Q: A tryptophan sits on a strand in the binding site of this target, small ribosomal subunit protein bS16 from the Microgenomates group. How does the starting minibinder meet it?

Target sequence: MVKIRLSRGGKRNDPSYRIIAIDSRKKRGGESLAVLGFWHPKSKLIKIDRKKIDEWAEKGAQISPAVIKLIGKK

Starting binder: HEREIRRIRREIRSIYRDILRLIRRLMKRASKSTRRDLRDYRMIARELLMAFEREKDPKEKIELGNQAIIFLSIVRLLLEIMVRL

The predicted pose of the binder on its target:
């Protein structure tokens, strides 16, 4: 089973955030299966793996129309 | 522009309230490892709200806020999925 985790990295004054997928069936080896999202506010770098999030959403949840517009807006 | 900043602030605060509500529901049935993850979600969401409030440059504040909306909306979505599992 895949488990989603929100991870904070970087420094106290310069944090970064990741949304990661991990396989809960295997022992923790410290390795993530995939990075679903990344955000480094200071550099304004944000990357979202929309395809993987949509796949996850199809399995377990209804995606809000407002969220869809925000993440898919060009 | 101050009107756009007020709109963004309202939206960030709304998402933050939803995250807190979802975390409260999950805490009722969470394992120890899940409770730690939920505390991290709550802390990170609060940090992002505070980072938005601290930014003084209107142009930077709008950009930071729009990114926060995107990221926090995904956190909310993931918590909604967790509630259903």
């Amino acid at each position: 089973m895949v488990k989603i985790r929100l991870s904070r990295g970087g420094k106290r004054n310069d944090p970064s955030y990741r949304i990661i997928a991990i396989d809960s069936r295997k022992k923790r080896g410290g390795e993530s299966l995939a990075v679903l999202g990344f955000w480094h506010p200071k550099s304004k770098l944000i990357k979202i793996d929309r395809k993987k999030i949509d796949e996850w959403a199809e399995k377990g949840a209804q995606i809000s129309p407002a969220v869809i517009k925000l993440i898919g807006k060009k | 522009h101050e009107r756009e900043i007020r709109r963004i602030r309202r939206e960030i605060r709304s998402i933050y309230r939803d995250i807190l509500r979802l975390i409260r529901r999950l805490m009722k049935r969470a394992s120890k490892s899940t409770r730690r993850d939920l505390r991290d979600y709550r802390m990170i969401a609060r940090e992002l709200l505070m980072a938005f409030e601290r930014e003084k440059d209107p142009k930077e504040k709008i950009e930071l806020g729009n990114q926060a909306i995107i990221f926090l909306s995904i956190v909310r979505l993931l918590l909604e999925i967790m509630v259903r599992l």

A: That is target Trp39, which lies against Leu48 from the binder's second helix and Leu64, Gln67, Ala68 and Phe71 from its third. All structures and outcomes here are computed, and none is confirmed by experiment. Each trial is compared with the current lead, initially the starting design.

Q: What does L85Q do?

A: Binder Leu85, in the terminal loop, only grazes target Trp56. The ranking is essentially unchanged, so leucine stays. Glutamine brushes target Met1 and Val2, and binder Asp37 loses its salt bridge to target Arg5. One marginal contact seems to replace another.

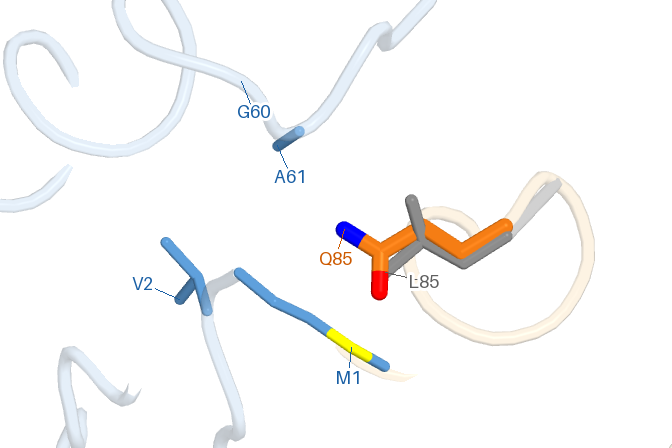
L85Q near target Met1, Val2, Gly60 and Ala61, with the old binder laid onto the new pose, the old side chain gray, the new one orange and target residues blue. Dashes in these pictures mark polar contacts in a single prediction; the discussion ignores those that don't recur across predictions.

Q: And R84S?

A: Binder Arg84, at the end of the third helix, has no consistent partner. The variant ranks about level and is set aside. Serine skims target Gln62, while binder Asp37 gains a salt bridge to target Lys3 and binder Leu77 meets target Val67, apparently to little net effect.

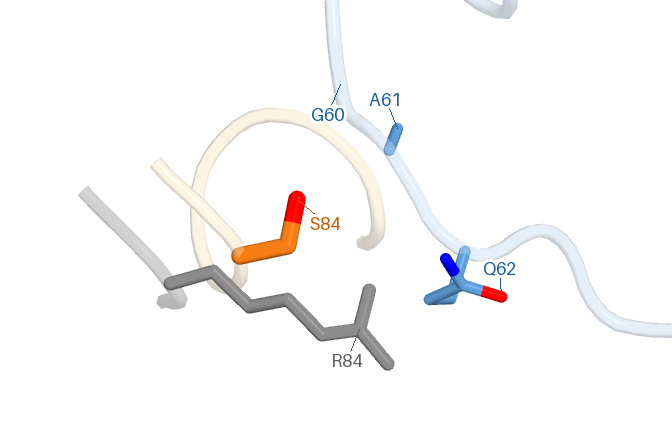
R84S near target Gly60, Ala61 and Gln62.

Q: How about E60L/E63D?

A: Both glutamates, on the binder's third helix, form salt bridges with target Lys44, and Glu63 also rests against it. The pair is disfavored by the calculation, and no reliable pose emerges. Leucine removes a charge and aspartate shortens the reach of another, so either could be responsible.

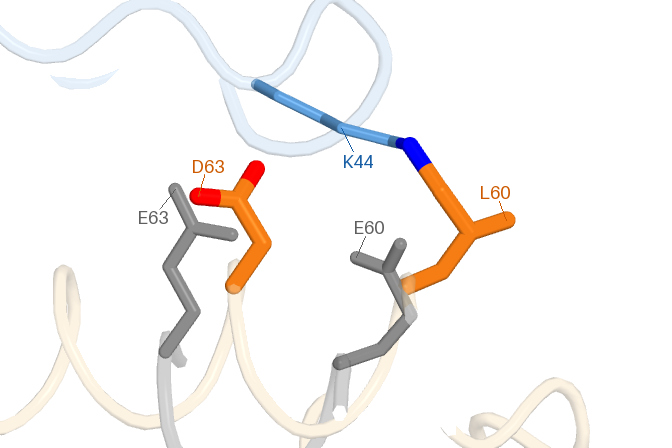
E60L/E63D beside target Lys44.

Q: What happens with I74L?

A: Binder Ile74, on the third helix, sits against target Ile19, Ile48 and Ile53. Leucine ranks lower, and the binder's placement becomes uncertain. The two side chains are similar in size and hydrophobicity, so leucine's branching farther from the backbone may fit this patch poorly.

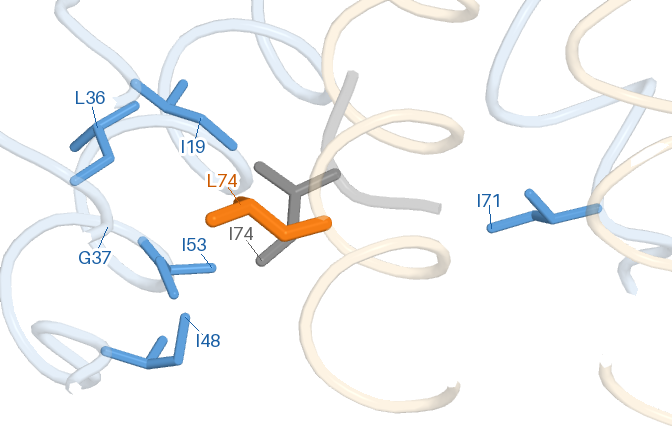
I74L among target Ile19, Leu36, Gly37, Ile48, Ile53 and Ile71.

Q: And I81M?

A: Binder Ile81, farther along that helix, leans on target Trp56. The substitution is predicted to diminish binding. There is no dependable structure to explain why, though a long, flexible methionine may pack less snugly than a compact isoleucine.

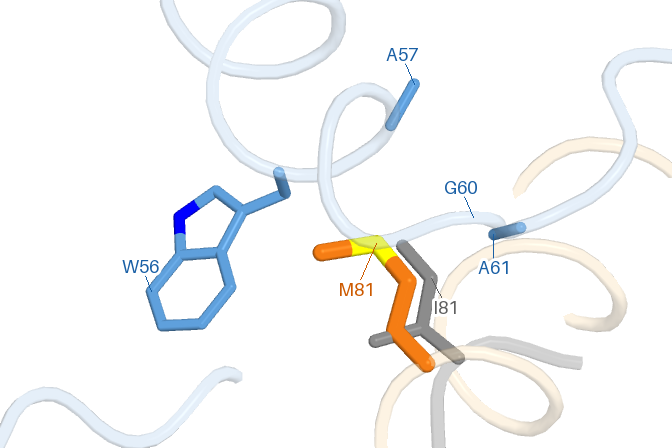
I81M near target Trp56, Ala57, Gly60 and Ala61.

Q: What about F71Y/I81V?

A: Binder Phe71 nestles among target Leu6, Tyr17, Ile19 and Trp39, while binder Ile81 touches target Trp56. The modelled interface deteriorates sharply, leaving no trustworthy pose. A hydroxyl in a largely nonpolar patch and a shortened side chain could both cost something, and this trial cannot separate them.

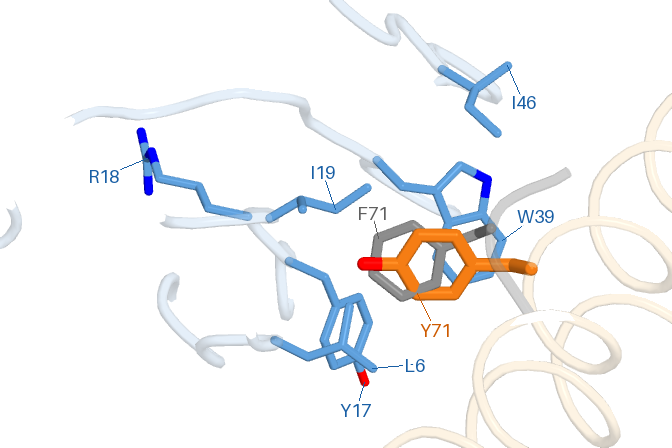
F71Y among target Leu6, Tyr17, Arg18, Ile19, Trp39 and Ile46.

Q: How does E47M fare?

A: Binder Glu47, on the second helix, lies along target Arg8, forms a salt bridge with it and hydrogen-bonds to target Tyr17. Methionine ranks lower, so the starting design remains the current lead. The new contacts are uncertain, but a neutral side chain cannot pair with arginine's charge and is a poor hydrogen-bond partner, which probably explains the drop.

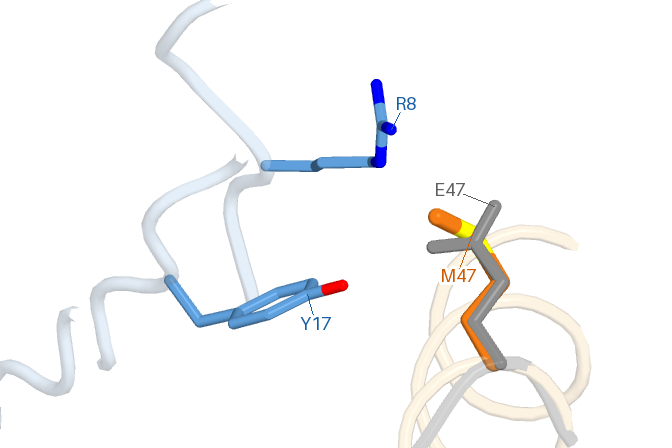
E47M beside target Arg8 and Tyr17, with the variant laid onto the earlier design's pose.

Q: What does I74A do?

A: This replaces the binder isoleucine that touches target Ile19, Ile48 and Ile53. It is favored by the calculation and becomes the current lead. Alanine keeps only target Ile48, but binder Leu78 now reaches target Ile53, and binder Ile81 reaches target Ile71. A small side chain may let the helix settle so that its neighbors pack better, which would also fit leucine's poor showing.

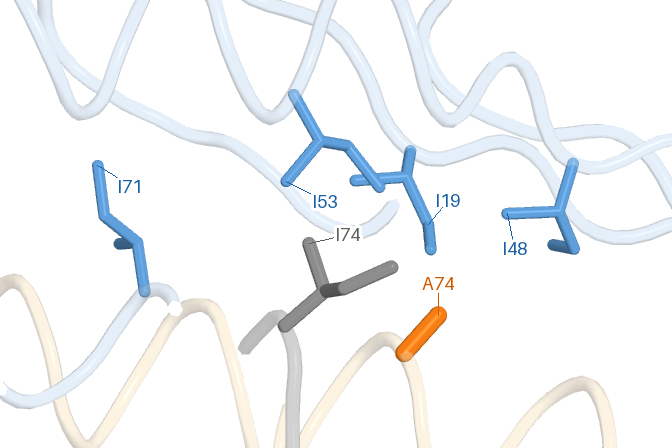
I74A among target Ile19, Ile48, Ile53 and Ile71.

Q: And I70L/R84S?

A: On the current lead's third helix, Ile70 touches target Ile46, and Arg84 now lies against target Ala66, Val67 and Leu70. The ranking hardly moves, and neither substitution is kept. Leucine adds target Ile48, while serine gives up target Leu70 and makes a backbone hydrogen bond with target Ser64. Elsewhere, binder Val75 gains target Ile19, but binder Tyr41 and Ile81 lose their packing with target Ile4 and Ile71, respectively. Gains and losses plausibly cancel.

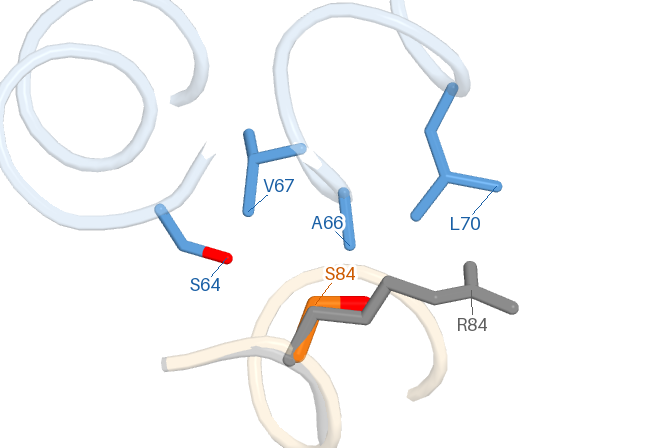
R84S near target Ser64, Ala66, Val67 and Leu70.

Q: What comes of E63F/Q67L?

A: Binder Glu63 pairs with target Lys44. Binder Gln67 fits against target Trp39, Lys44 and Ile46, hydrogen-bonding to the tryptophan and to the lysine's backbone. The variant ranks far lower and cannot be placed with confidence. Nonpolar side chains can make none of those polar bonds, a likely cause, though each substitution's share is unknown.

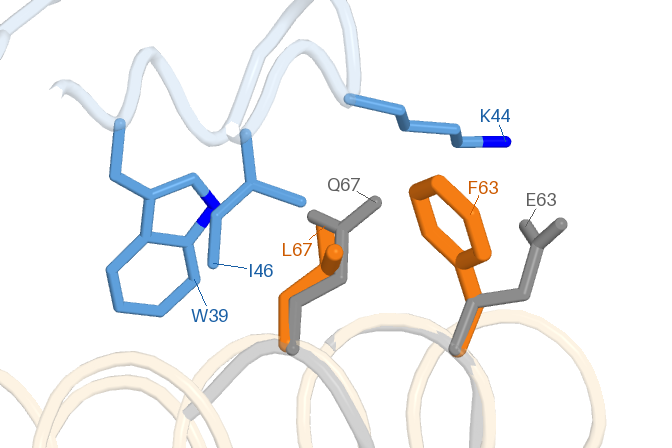
E63F/Q67L near target Trp39, Lys44 and Ile46, with the variant laid onto the earlier design's pose.

Q: What about F71Y alone?

A: Binder Phe71 still contacts target Leu6, Tyr17, Ile19 and Trp39. Tyrosine is strongly disfavored by the calculation and yields no reliable pose. In this lead the added hydroxyl is enough to do the damage, perhaps because it would be buried without a hydrogen-bond partner.

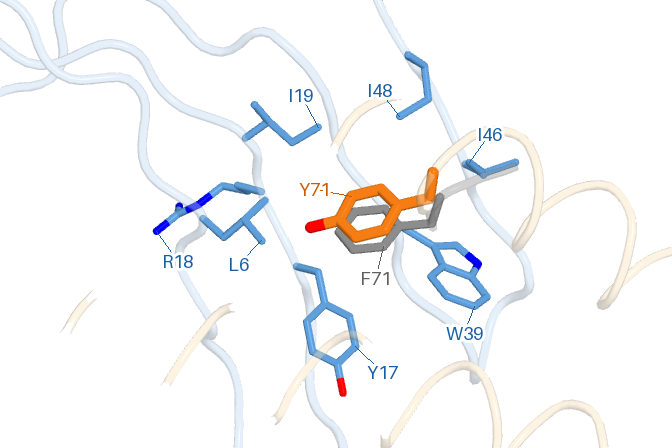
F71Y among target Leu6, Tyr17, Arg18, Ile19, Trp39, Ile46 and Ile48.

Q: And I44K?

A: Binder Ile44, on the second helix, covers target Leu6 and Tyr17. Lysine is predicted to diminish binding greatly. Its contacts are unresolved, but a positive charge probably suits neither this hydrophobic surface nor the nearby target Arg8.

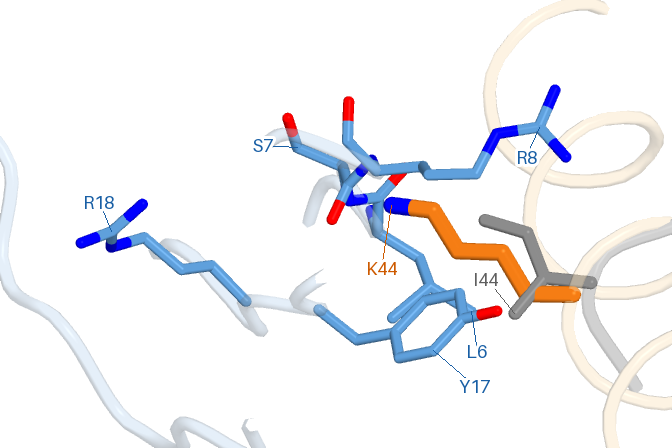
I44K near target Leu6, Ser7, Arg8, Tyr17 and Arg18, with the variant laid onto the earlier design's pose.

Q: How does L48I fare?

A: Binder Leu48 rests on target Tyr17 and Trp39. The modelled interface improves markedly, so the current lead now carries I74A/L48I. Isoleucine touches the same rings, while binder Ile44 gains target Arg8 and binder Phe71 loses target Leu6. Branching nearer the backbone may fit the rings better, but the contacts alone do not explain so large a gain.

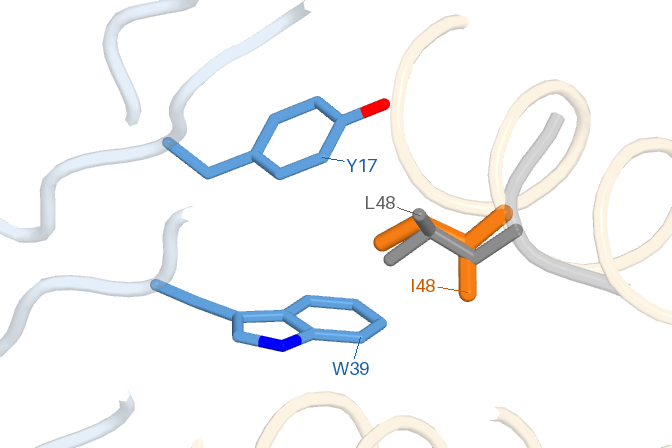
L48I beside target Tyr17 and Trp39.

Q: What happens with L85A?

A: In the current lead, binder Leu85 lies against target Gly60 and Ala61. Alanine ranks lower. It finds no lasting contact, and binder Leu77 and Ile81 part from target Leu70 and Ile71, respectively. A methyl group may be too short to steady this end of the binder.

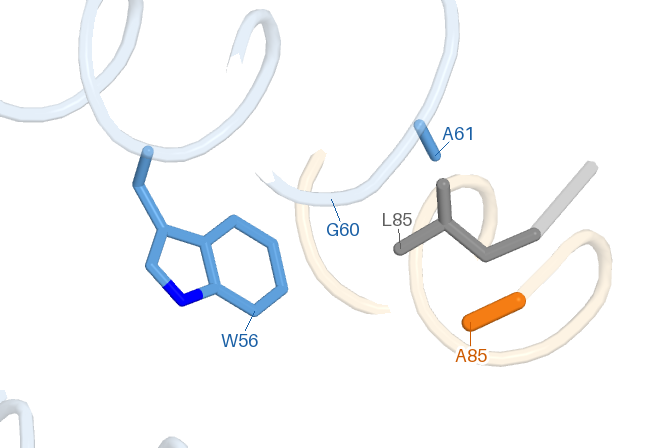
L85A near target Trp56, Gly60 and Ala61.

Q: And L85Q on this lead?

A: The binder's leucine again starts on target Gly60 and Ala61. The calculation shows no real preference, so the current lead stands. Glutamine lightly touches target Val2 and Trp56, and binder Leu77, Leu78 and Ile81 each lose some packing. Its greater length may compensate in a way alanine cannot, though the contacts leave that unclear.

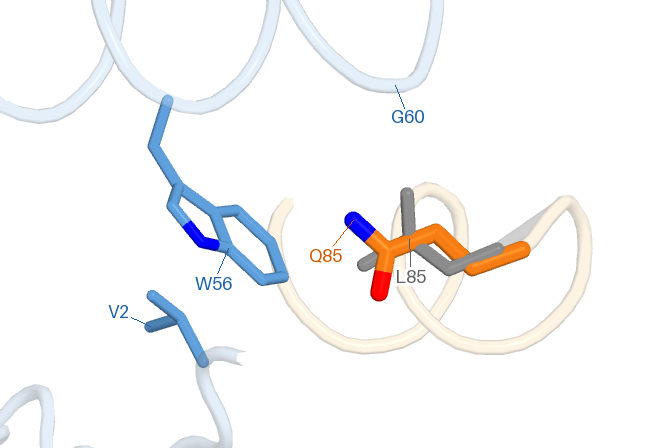
L85Q near target Val2, Trp56 and Gly60, with the old binder laid onto the new pose.

Q: What does F71W do?

A: Binder Phe71 now touches target Tyr17, Ile19 and Trp39. With tryptophan, the modelled interface deteriorates. The larger ring keeps those partners and adds target Arg18, Gly37, Phe38, Ile46 and Ile48, and binder Tyr41 gains a hydrogen bond to the backbone of target Leu6. However, binder Ser33 loses its hydrogen bond to target Lys3, and binder Leu78 and Ile81 leave target Ile53 and Ile71. The bulk seems to gain local contact at the expense of fit elsewhere.

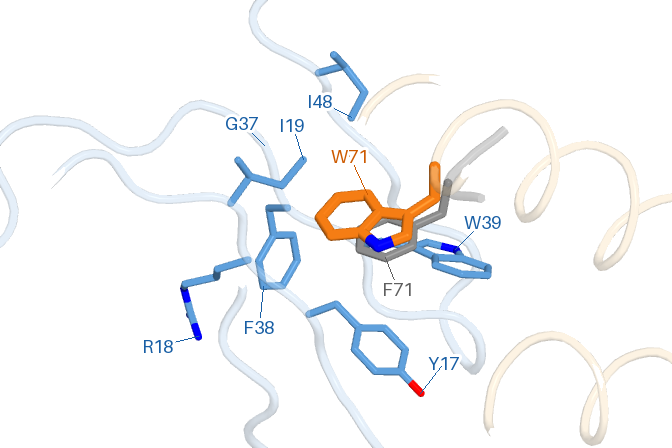
F71W among target Tyr17, Arg18, Ile19, Gly37, Phe38, Trp39 and Ile48.

Q: How about A68F?

A: Binder Ala68 makes only glancing contact with target Trp39. Phenylalanine ranks far lower, with no credible placement. There is probably no room for a ring here, since a light contact need not mean an empty pocket.

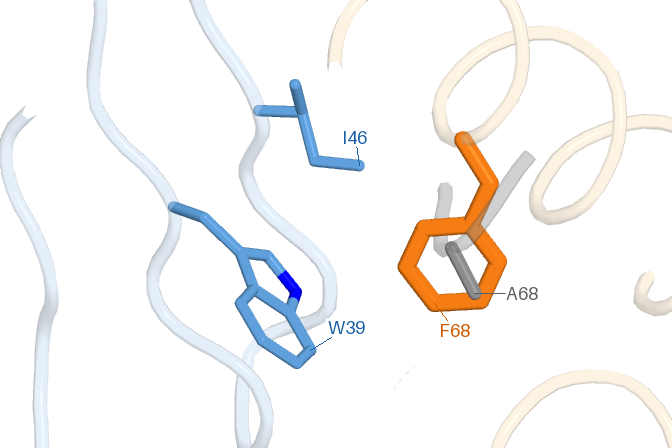
A68F beside target Trp39 and Ile46.

Q: And Y41T/L85Q?

A: Binder Tyr41, on the second helix, hydrogen-bonds to the backbone of target Ile4 and touches target Leu6, while binder Leu85 rests on target Gly60 and Ala61. The pair is predicted to boost binding and is carried forward. Threonine keeps target Leu6, and glutamine settles against target Met1 and Val2, hydrogen-bonding to the valine's backbone. Binder Asp37, Phe71 and Val75 gain packing with target Arg5, Leu6 and Ile19, respectively, although binder Ser33 loses target Lys3 and binder Leu78 loses target Ile19 and Trp56. Because L85Q alone is neutral on the same lead, the gain likely comes from Y41T or from the combination, perhaps as a smaller side chain lets the binder shift.

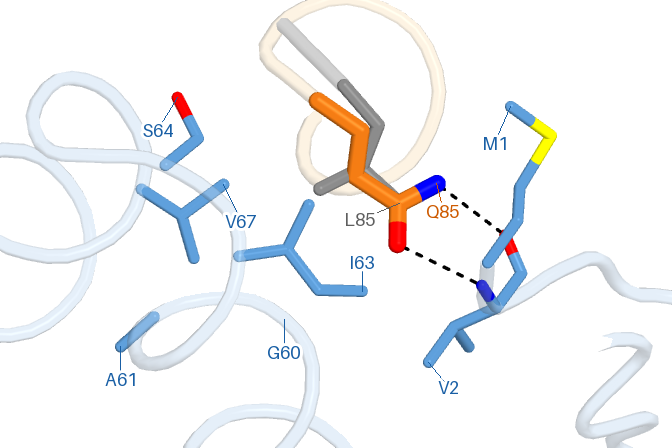
L85Q near target Met1, Val2, Gly60, Ala61, Ile63, Ser64 and Val67.

Q: Which design ranks highest overall?

A: The one carrying Y41T/L48I/I74A/L85Q, which ranks far above the start and has a confidently predicted interface.

Its sequence is: HEREIRRIRREIRSIYRDILRLIRRLMKRASKSTRRDLRDTRMIAREILMAFEREKDPKEKIELGNQAIIFLSAVRLLLEIMVRQ

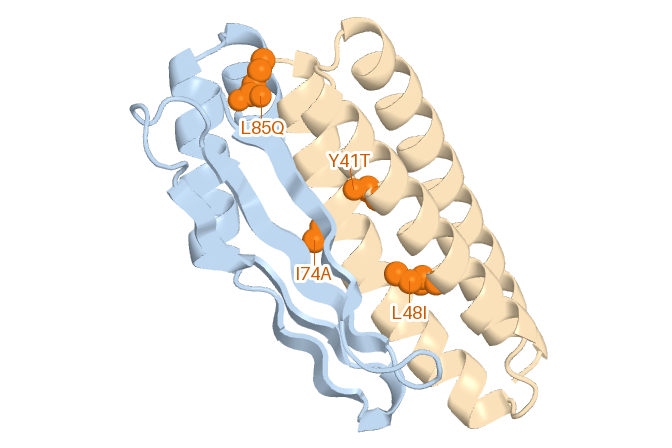
The whole final complex, with the target pale blue, the binder pale orange and the side chains that differ from the start as orange spheres.

Q: What does this target want from a binder?

A: The predictions favor a closely fitted hydrophobic core, with binder Ile44, Ile48 and Phe71 covering target Leu6, Tyr17, Ile19 and Trp39. Around it they favor keeping polar partners: binder Glu47 for target Arg8 and Tyr17, binder Glu60 and Glu63 for target Lys44, and binder Gln67 for target Trp39, though the evidence for those last three comes from paired substitutions. They also prefer alanine at binder positions 68 and 74, and threonine at 41 together with glutamine at 85.

On the binder, they disfavor lysine at 44, tyrosine or tryptophan at 71, phenylalanine at 68, leucine at 74, methionine at 81, alanine at 85, and nonpolar replacements for the polar partners. In these models, a side chain's shape and its effect on its neighbors count for more than how much of the target it touches.